The target was the putative catalytic core domain of a MazG-type NTP pyrophosphohydrolase from a marine sediment metagenome. The site lay across a loop near its N-terminus, the helix that follows, and a more distant stretch of helix and loop.

Target sequence: MDKDFDFKLAEPTELQVITRAIWNWANEIMPNRTPADAIKKLSMEEVPELWRSIKENGEVDEGEIADVLILALDICEMSCIDPAEAIHNKMVINMGRRWKFEHGVLQHED

The binder was an antibody Fv with a heavy chain (HC) and a light chain (LC), each numbered sequentially here, without an antibody numbering scheme.

Starting design: VH: EVQLQQSGPELVQPGASVKISCKTSGYPFHRQTIHWVKQSHGKSLEWIGGIYPKNDETSYKQSFKDKATLTVDKSSSTAYMELNSLTSEDSAVYYCATHHFAYWGQGTLVTVSA VL: DILLTQSPAILSVSPGERVSFSCRASQSLRYGLHWFQQRINGSPRLLIEYIDVKVSGIPSRFSGSGSGTDFTLTINSVESEDIADYYCQQSYKLPLTFGSGTKLEIK

Modelled complex:
């Protein structure tokens, strides 16, 4: 009797709650933002800052990686993408590939 | 801006069918479930079911499985609900809403005359 | 089906007063409890999702709280525009269900 769609409609996960909280917060402070705006901030600010934390401190900064995740989840919600489902579907594909190609000669001939 | 625009009020006879439309704009229609909700006069809200436009998958409350049929037209970003074999108990306002219920249509009044 | 019991059916308060709406579930909901406002002749309006996440654009006077089976919507200082019916709704199990509602009246 259980259908995949029925499970998507109920039993919210912590990831779904966090994603909605981020999106509602971002709507309040940046109501006119677009996915492109968030991608630009991710690439031009947050990823460089994450690299800087490794260069300067020898470790990944917890706050900087959190900023990356927050932006990625906001992008998902703005685009109506369920992040858990997207990751799951992609991991099913990745796990089905030839792994020795992953270890040195694998090109994602995407 | 997200908008859901429903078709106008219906006055119908018992035993007839009615098809309510819910035209959407301002978001990627294929990626969000459309829910349908019934509200009888002076009563609470009752979930009828939902449809996922990407693949037409549906889920219904058991009491509505033989009453309501949910469909979509992706080319026009429109969801439909057909109610069959109407009785006076089907007289209500019917709403469509997006998956998180953050956006609702304006409601469609269905009146089943005796 | 999960039953949501809202009490009282009617709350009557003066402007500026604090008011709390109660919703009790027949089983634990974890995060899956939400609050809606419906003004006369209007569509439902989502106020709070996942117990305490205020929806963008909703005034700061609204807040949600609770856990398990007992949940509360609070308006810290009631305004005349808050005259409406208020519903809780659960998304923990299908079918999705709504509470019976509480009408807010302003004296």
């Amino acid at each position: 009797m259980d259908k995949d769609f029925d499970f998507k409609l109920a039993e919210p996960t912590e990831l779904q709650v966090i994603t909605r909280a981020i999106w509602n917060w971002a709507n309040e402070i940046m109501p006119n933002r677009t996915p492109a705006d968030a991608i630009k901030k991710l690439s031009m600010e947050e990823v460089p800052e994450l690299w800087r934390s490794i260069k300067e401190n020898g470790e990944v900064d917890e706050g900087e990686i959190a900023d990356v995740l927050i932006l990625a989840l906001d992008i998902c919600e703005m685009s109506c993408i369920d992040p858990a489902e997207a990751i799951h579907n992609k991991m099913v594909i990745n796990m089905g590939r030839r792994w020795k190609f992953e270890h040195g000669v694998l090109q994602h001939e995407d | 801006e997200v908008q859901l625009q429903q078709s106008g009020p219906e006055l119908v006879q018992p035993g007839a069918s009615v098809k309510i439309s819910c035209k959407t704009s301002g978001y990627p229609f294929h990626r969000q479930t459309i829910h349908w909700v019934k509200q009888s006069h002076g009563k609470s809200l009752e979930w009828i079911g939902g449809i996922y436009p990407k693949n037409d998958e549906t889920s219904y409350k058991q009491s509505f499985k033989d009453k309501a049929t949910l469909t979509v037209d992706k080319s026009s970003s429109t969801a439909y609900m057909e109610l069959n074999s109407l009785t006076s108990e089907d007289s209500a306002v019917y709403y469509c809403a997006t998956h998180h219920f953050a956006y609702w249509g304006q409601g469609t009044l269905v009146t089943v005359s005796a | 089906d999960i039953l949501l019991t809202q009490s009282p059916a009617i709350l009557s308060v003066s402007p500026g007063e604090r008011v709390s709406f109660s919703c009790r579930a027949s089983q634990s909901l974890r995060y899956g409890l939400h609050w809606f406002q419906q003004r006369i002749n209007g569509s439902p309006r989502l106020l709070i999702e996942y117990i305490d996440v205020k929806v963008s654009g909703i005034p700061s006077r609204f807040s949600g709280s609770g856990s398990g089976t007992d949940f509360t919507l609070t308006i810290n200082s009631v305004e005349s525009e808050d005259i409406a019916d208020y519903y809780c709704q659960q998304s923990y199990k299908l079918p999705l269900t709504f509470g019976s509602g509480t009408k807010l009246e302003i004296k």

All structures were modeled, and every statement about binding is a prediction drawn from those models, with nothing measured. Each mutant was built on the working design, the best so far, and compared with it.

## Mutant 1: HC 103

Isoleucine went in place of HC Tyr103, a CDR-H3 residue that only grazed target Trp23. The mutation was computed to be strongly unfavorable, and no reliable complex emerged. So faint a contact does not explain the loss, though the tyrosine may have supported its own loop.

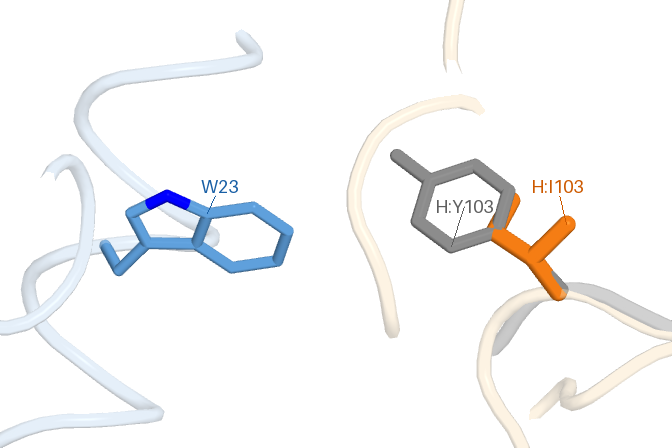
Isoleucine (orange) in place of HC Tyr103 (gray) near target Trp23 (blue), with the mutant laid onto the earlier pose. Each close-up shows one of several predicted models, with close polar atoms joined by dashes; the text follows the consensus of the predictions, so the two can differ.

## Mutant 2: LC 56

This mutant had leucine in place of LC Ser56. The CDR-L2 serine had hydrogen-bonded to target Glu28, rested against Asn27 and bonded through its backbone to Asn24. Predicted binding diminished sharply, and the model could not place the antibody with confidence. A bulky side chain without a hydroxyl probably suited this polar patch poorly.

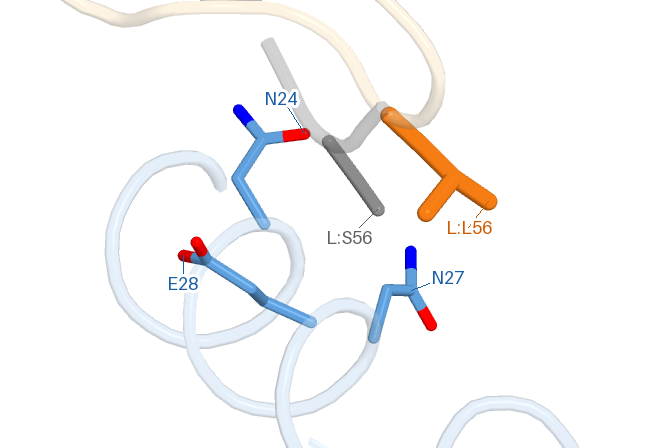
Leucine in place of LC Ser56, with target Asn24, Asn27 and Glu28.

## Mutant 3: HC 28, 57 and 99

Tyrosine went in place of HC Pro28, lysine in place of HC Glu57 and arginine in place of HC His99. The old residues had touched target Cys80, Phe5 and Leu9, respectively. The combination was predicted to boost binding and became the working design.

HC Tyr28 covered target Ser79 and Cys80, while HC Lys57 formed a salt bridge with Asp4. HC Arg99 paired with target Glu77, lay against Trp23 and Cys80, and made a backbone hydrogen bond to Arg20. Added positive charge plausibly suited the acidic surface, although this mutant alone could not apportion credit.

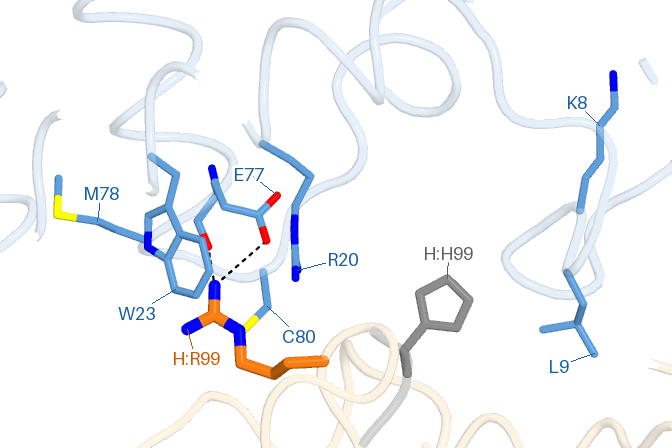
Arginine in place of HC His99, with target residues including Leu9, Arg20, Trp23, Glu77 and Cys80.

## Mutant 4: HC 33, 50 and 59

Here asparagine stood in place of HC Thr33, glutamine in place of HC Gly50 and methionine in place of HC Ser59. The threonine had packed against target Leu9, the serine barely reached it, and the glycine had no steady partner. The set was computed to be highly unfavorable, leaving the pose uncertain. Larger side chains may have crowded the space around Leu9.

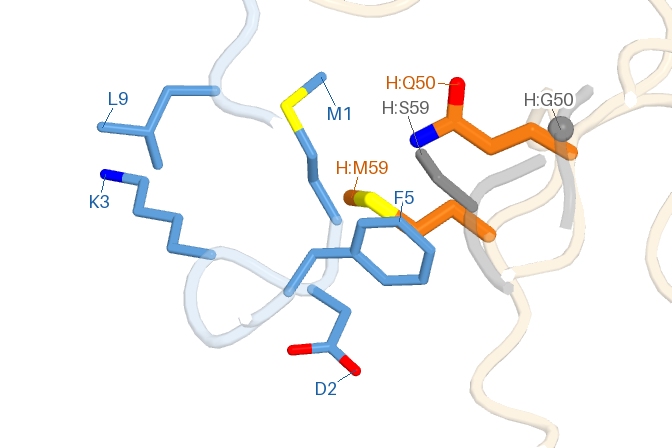
Methionine in place of HC Ser59 and glutamine in place of HC Gly50, with target residues including Phe5 and Leu9.

## Mutant 5: LC 31, 50 and 92

Valine went in place of LC Tyr31, and phenylalanine in place of both LC Tyr50 and LC Tyr92. Tyr31 had hydrogen-bonded to target Glu14 and touched Val17. Tyr50 had covered target Pro12, Val17 and Arg20, and Tyr92 had bonded to Glu11 backbone to backbone. Together the mutations were predicted to diminish binding greatly, with no dependable pose. Losing the hydroxyl that could reach Glu14 was one possible cause among several.

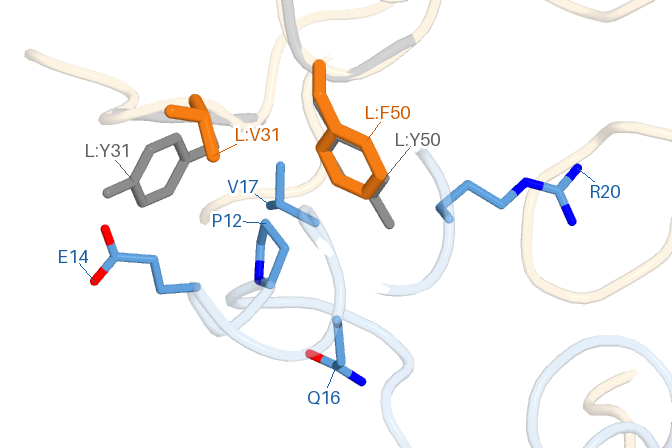
Phenylalanine in place of LC Tyr50 and valine in place of LC Tyr31, with target Pro12, Glu14, Gln16, Val17 and Arg20.

## Mutant 6: LC 93

In CDR-L3, tyrosine went in place of LC Lys93, which had brushed target Ala10. The computed effect was very unfavorable, and the complex could not be modeled confidently. The old contact offered little explanation, but the lysine's charge may have helped near target Glu11.

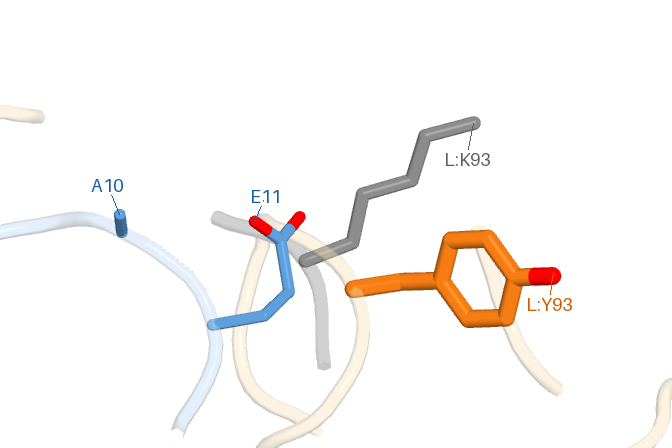
Tyrosine in place of LC Lys93, with target Ala10 and Glu11.

## Mutant 7: LC 50

Glycine in place of LC Tyr50 removed the ring that lay across target Pro12, Val17 and Arg20. This was predicted to diminish binding severely, and no convincing pose remained. With the mutation made alone, the tyrosine appeared important, probably for covering that largely nonpolar patch.

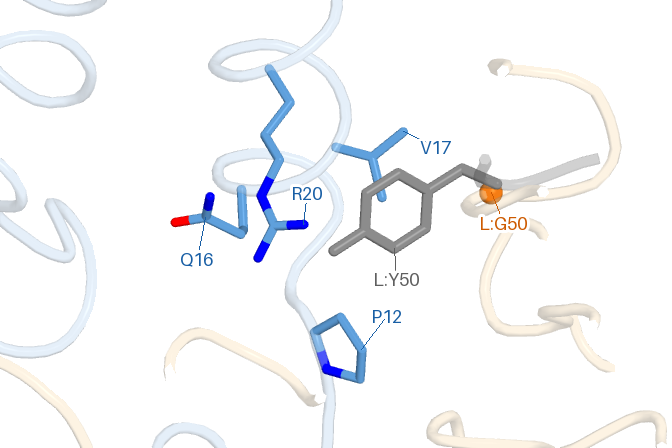
Glycine in place of LC Tyr50, with target Pro12, Gln16, Val17 and Arg20.

## Mutant 8: HC 31, 52 and 57

This mutant put methionine in place of HC Arg31, arginine in place of HC Tyr52 and asparagine in place of HC Lys57. Arg31 had hydrogen-bonded to the backbone of target Ser79 and leaned on Cys80 and Ile81. Tyr52 had touched target Asp6 and Phe7, and Lys57 had paired with Asp4. The result was computed to be strongly unfavorable, with no settled binding mode. Losing the hydrogen bond, aromatic packing or salt bridge could each have contributed.

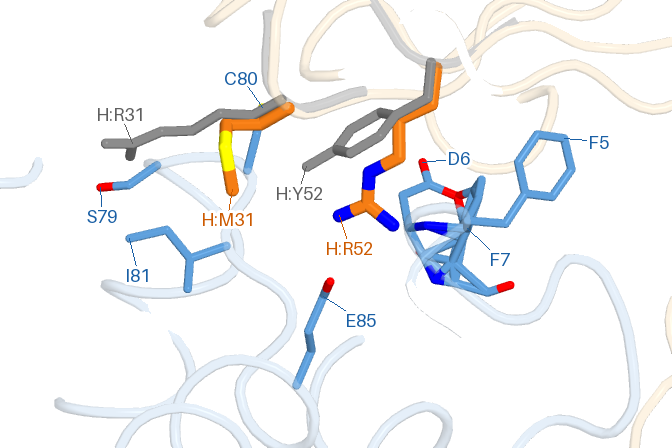
Arginine in place of HC Tyr52 and methionine in place of HC Arg31, laid onto the earlier pose, with target residues including Asp6, Phe7, Ser79, Cys80 and Ile81.

## Mutant 9: HC 58

Proline went in place of HC Thr58, a CDR-H2 residue with no lasting target contact. The mutation was predicted to diminish binding. Proline found no partner either, while HC Trp47 lost target Leu9 and HC Tyr52 lost Asp6. Its rigid backbone may have shifted these nearby residues.

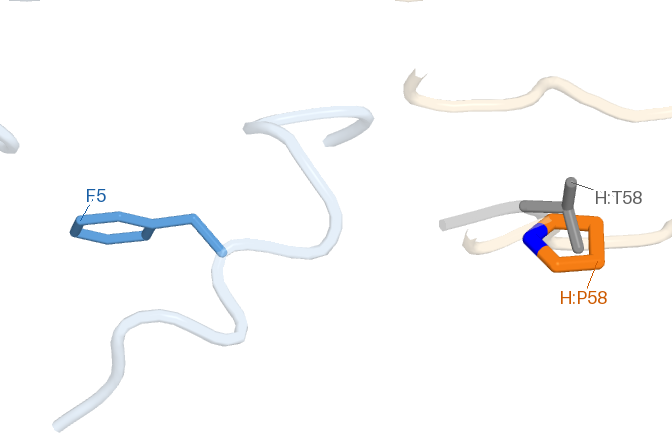
Proline in place of HC Thr58, with target Phe5.

## Mutant 10: HC 99

Histidine returned in place of HC Arg99, which had paired with target Glu77 and contacted Arg20, Trp23 and Cys80. The reversion was computed to be unfavorable. Histidine only skimmed target Lys8 and Leu9. This isolated a contribution from the arginine in mutant 3, probably owed to its reach and positive charge.

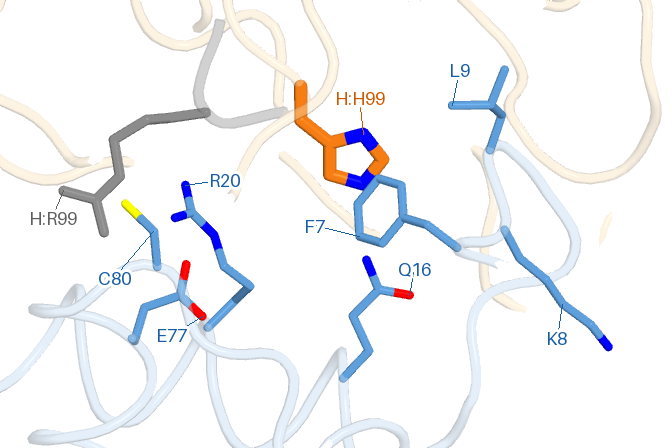
Histidine in place of HC Arg99, with target residues including Lys8, Leu9, Arg20, Glu77 and Cys80.

## Mutant 11: HC 99

Leucine went in place of HC Arg99, the same salt-bridge partner of target Glu77. Predicted binding diminished steeply, and no trustworthy pose was found. Leucine has neither arginine's charge nor histidine's ability to hydrogen-bond, which may explain why it fared worst of the three.

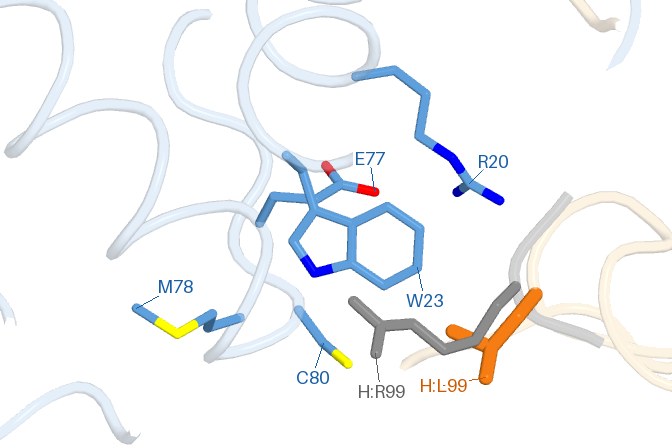
Leucine in place of HC Arg99, with target Arg20, Trp23, Glu77, Met78 and Cys80.

## Mutant 12: HC 102

Aspartate went in place of HC Ala102, which sat in CDR-H3 just within reach of target Arg20. The mutation was computed to be favorable and joined the working design. The new carboxylate formed a salt bridge with Arg20, the likely source of the gain. Elsewhere, HC Thr33 and Tyr52 met target Phe5, Tyr52 hydrogen-bonded to Lys8, and HC Trp47 left Leu9.

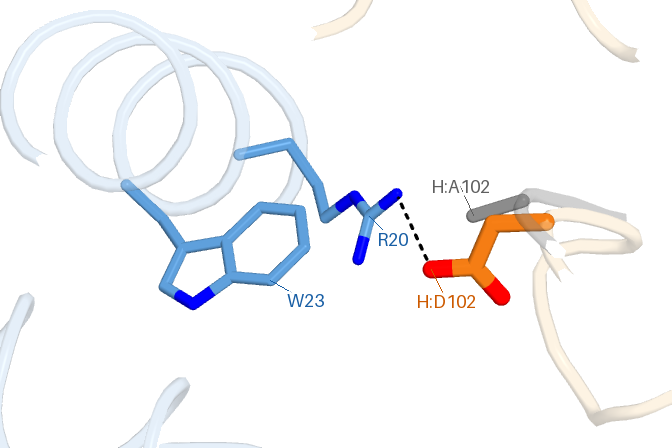
Aspartate in place of HC Ala102, with target Arg20 and Trp23.

## Mutant 13: HC 31, LC 32 and LC 50

Serine went in place of HC Arg31, tryptophan in place of LC Gly32 and phenylalanine in place of LC Tyr50. The arginine had held target Ser79 through Ile81, the glycine had grazed Pro12, and the tyrosine had covered Pro12, Val17 and Arg20. The combination was predicted to diminish binding greatly and gave no reliable complex. Tryptophan may have lacked room, but the other mutations could also have been responsible.

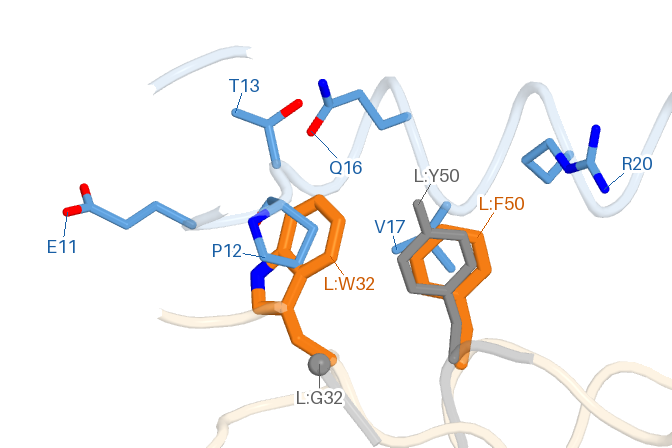
Phenylalanine in place of LC Tyr50 and tryptophan in place of LC Gly32, laid onto the earlier pose, with target residues including Pro12, Val17 and Arg20.

## Mutant 14: LC 52

Serine stood in place of LC Asp52, a CDR-L2 residue without a steady target partner. The change was computed to be about neutral and was not kept. Serine also stayed clear of the target, which probably explained the tolerance, although HC His35 gained contact with target Leu9.

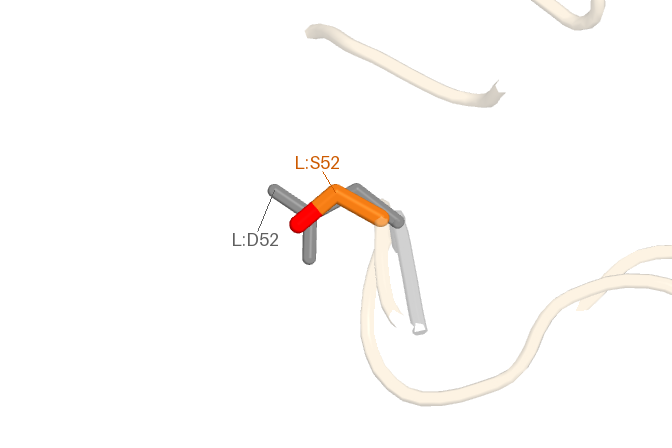
Serine in place of LC Asp52, with no target residue close enough to draw.

## Mutant 15: LC 91

Tryptophan went in place of LC Ser91, whose backbone hydrogen-bonded to that of target Glu11. The mutation was computed to be highly unfavorable. The bond survived and the ring reached target Gln16, but HC Thr33 and Tyr52 lost Phe5, and Tyr52 traded its Lys8 bond for contact with Phe7. The added bulk may have displaced the target's loop, outweighing any new packing.

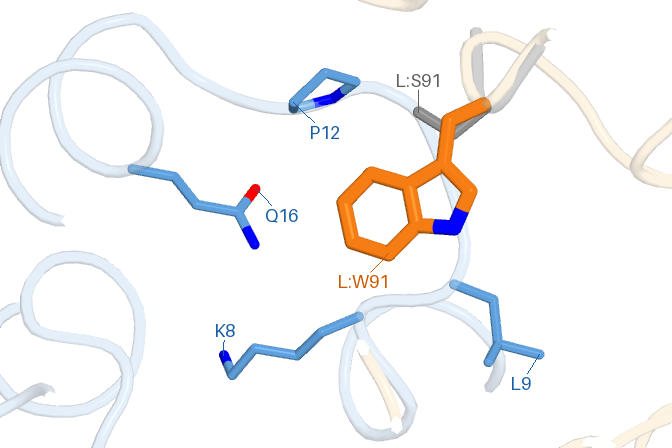
Tryptophan in place of LC Ser91, with target Lys8, Leu9, Pro12 and Gln16.

## Mutant 16: LC 56

This mutant carried arginine in place of LC Ser56, the residue that touched target Asn27 and hydrogen-bonded to Asn24 and Glu28. It was predicted to diminish binding. Arginine lay against target Asn27 and Pro31 but lost the hydrogen bonds and formed no salt bridge with Glu28. As with leucine, a larger side chain seemed unable to reproduce serine's close polar fit.

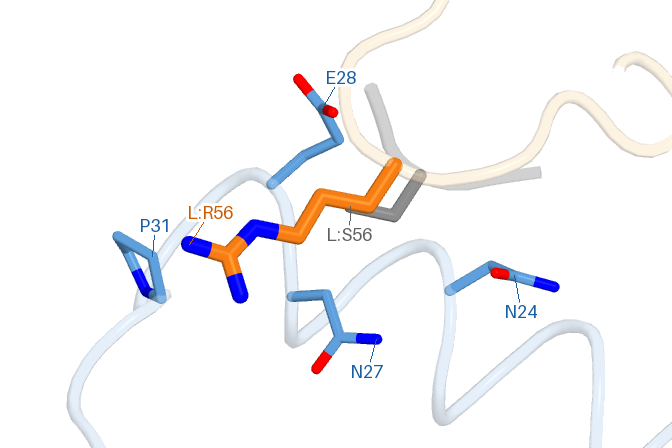
Arginine in place of LC Ser56, with target Asn24, Asn27, Glu28 and Pro31.

## Mutant 17: HC 99, LC 50 and LC 56

Glutamate went in place of HC Arg99, arginine in place of LC Tyr50 and alanine in place of LC Ser56. In the current working design, Arg99 only brushed target Lys8 and Asp82. Tyr50 still covered target Pro12, Val17 and Arg20, and Ser56 still bonded to Asn24 and Glu28. The computed outcome was strongly unfavorable, with no credible pose. Placing like charges near target Asp82 and Arg20 may have hurt, as may losing the serine hydroxyl.

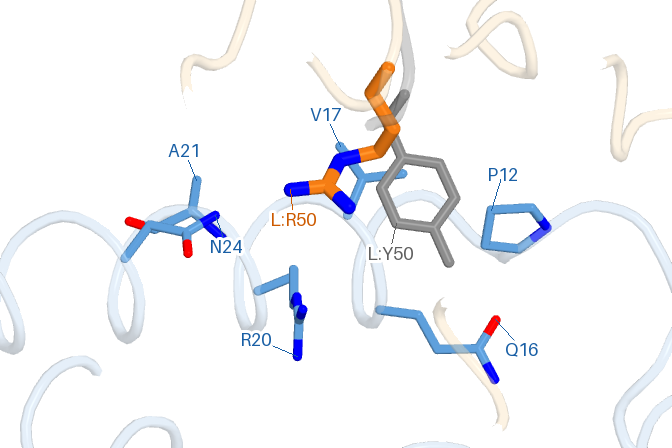
Arginine in place of LC Tyr50, with target residues including Pro12, Val17 and Arg20.

## Mutant 18: HC 53

Valine went in place of HC Pro53, which made no steady target contact from CDR-H2. The mutation was predicted to boost binding and was carried forward. Valine itself stayed off the target, but neighboring HC Tyr52 left Phe5 and Lys8 to pack against Phe7 and hydrogen-bond to Glu85. HC His35 also met target Leu9. Removing the proline may have let the loop settle differently.

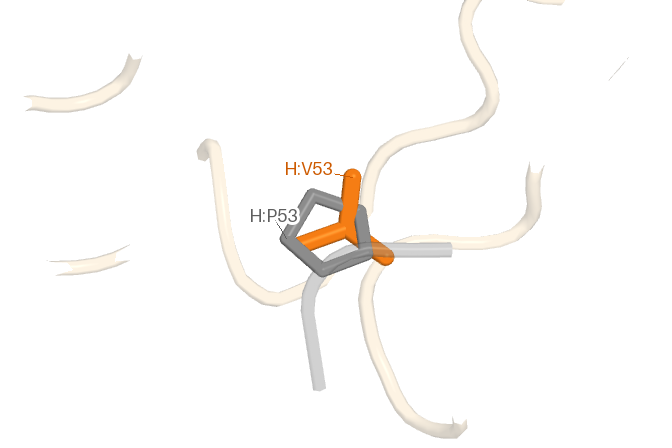
Valine in place of HC Pro53, with no target residue close enough to draw.

## The resulting design

Mutant 18 was the best overall, with predicted binding far better than the start and a moderately confident modeled interface. It carried HC Tyr28, Val53, Lys57, Arg99 and Asp102, with the LC unchanged.

Final design: VH: EVQLQQSGPELVQPGASVKISCKTSGYYFHRQTIHWVKQSHGKSLEWIGGIYVKNDKTSYKQSFKDKATLTVDKSSSTAYMELNSLTSEDSAVYYCATRHFDYWGQGTLVTVSA VL: DILLTQSPAILSVSPGERVSFSCRASQSLRYGLHWFQQRINGSPRLLIEYIDVKVSGIPSRFSGSGSGTDFTLTINSVESEDIADYYCQQSYKLPLTFGSGTKLEIK

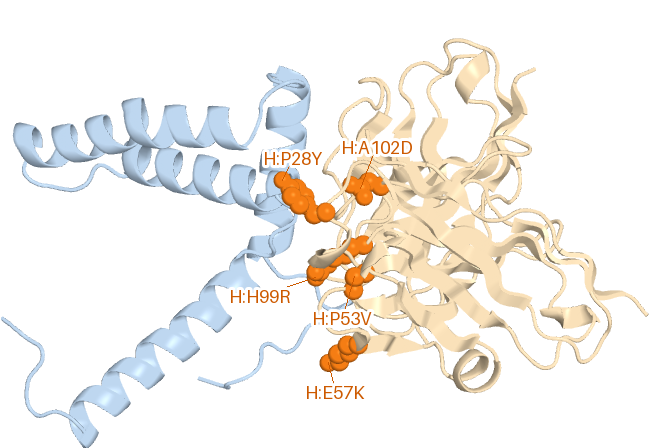
The final complex, with the target pale blue, the binder pale orange and side chains that differ from the start as orange spheres.

## What the target wanted

The predictions favored charges matched to their local partners. Target Arg20 drew acidic side chains from HC Asp102 and LC Glu49, while target Glu85, Asp6 and Asp82 paired with HC Lys54, Lys57 and Arg99, respectively. Arginine outperformed histidine and leucine at HC 99, though its partner shifted between models.

They also favored an aromatic ring at LC 50, over target Pro12 and Val17, and a small hydrogen-bonding serine at LC 56, beside Glu28. HC Tyr28, Arg31 and Tyr52 and LC Tyr31 supplied further contacts but were never changed alone. The backbones of LC 91 and 92 held target Glu11.

The changes to avoid, on these predictions, were added bulk at LC 56 or 91, removal of the LC 50 ring, tyrosine at LC 93, isoleucine at HC 103 and proline at HC 58. Residues off the interface mattered too: in CDR-H2, the models preferred both positions 53 and 58 without proline.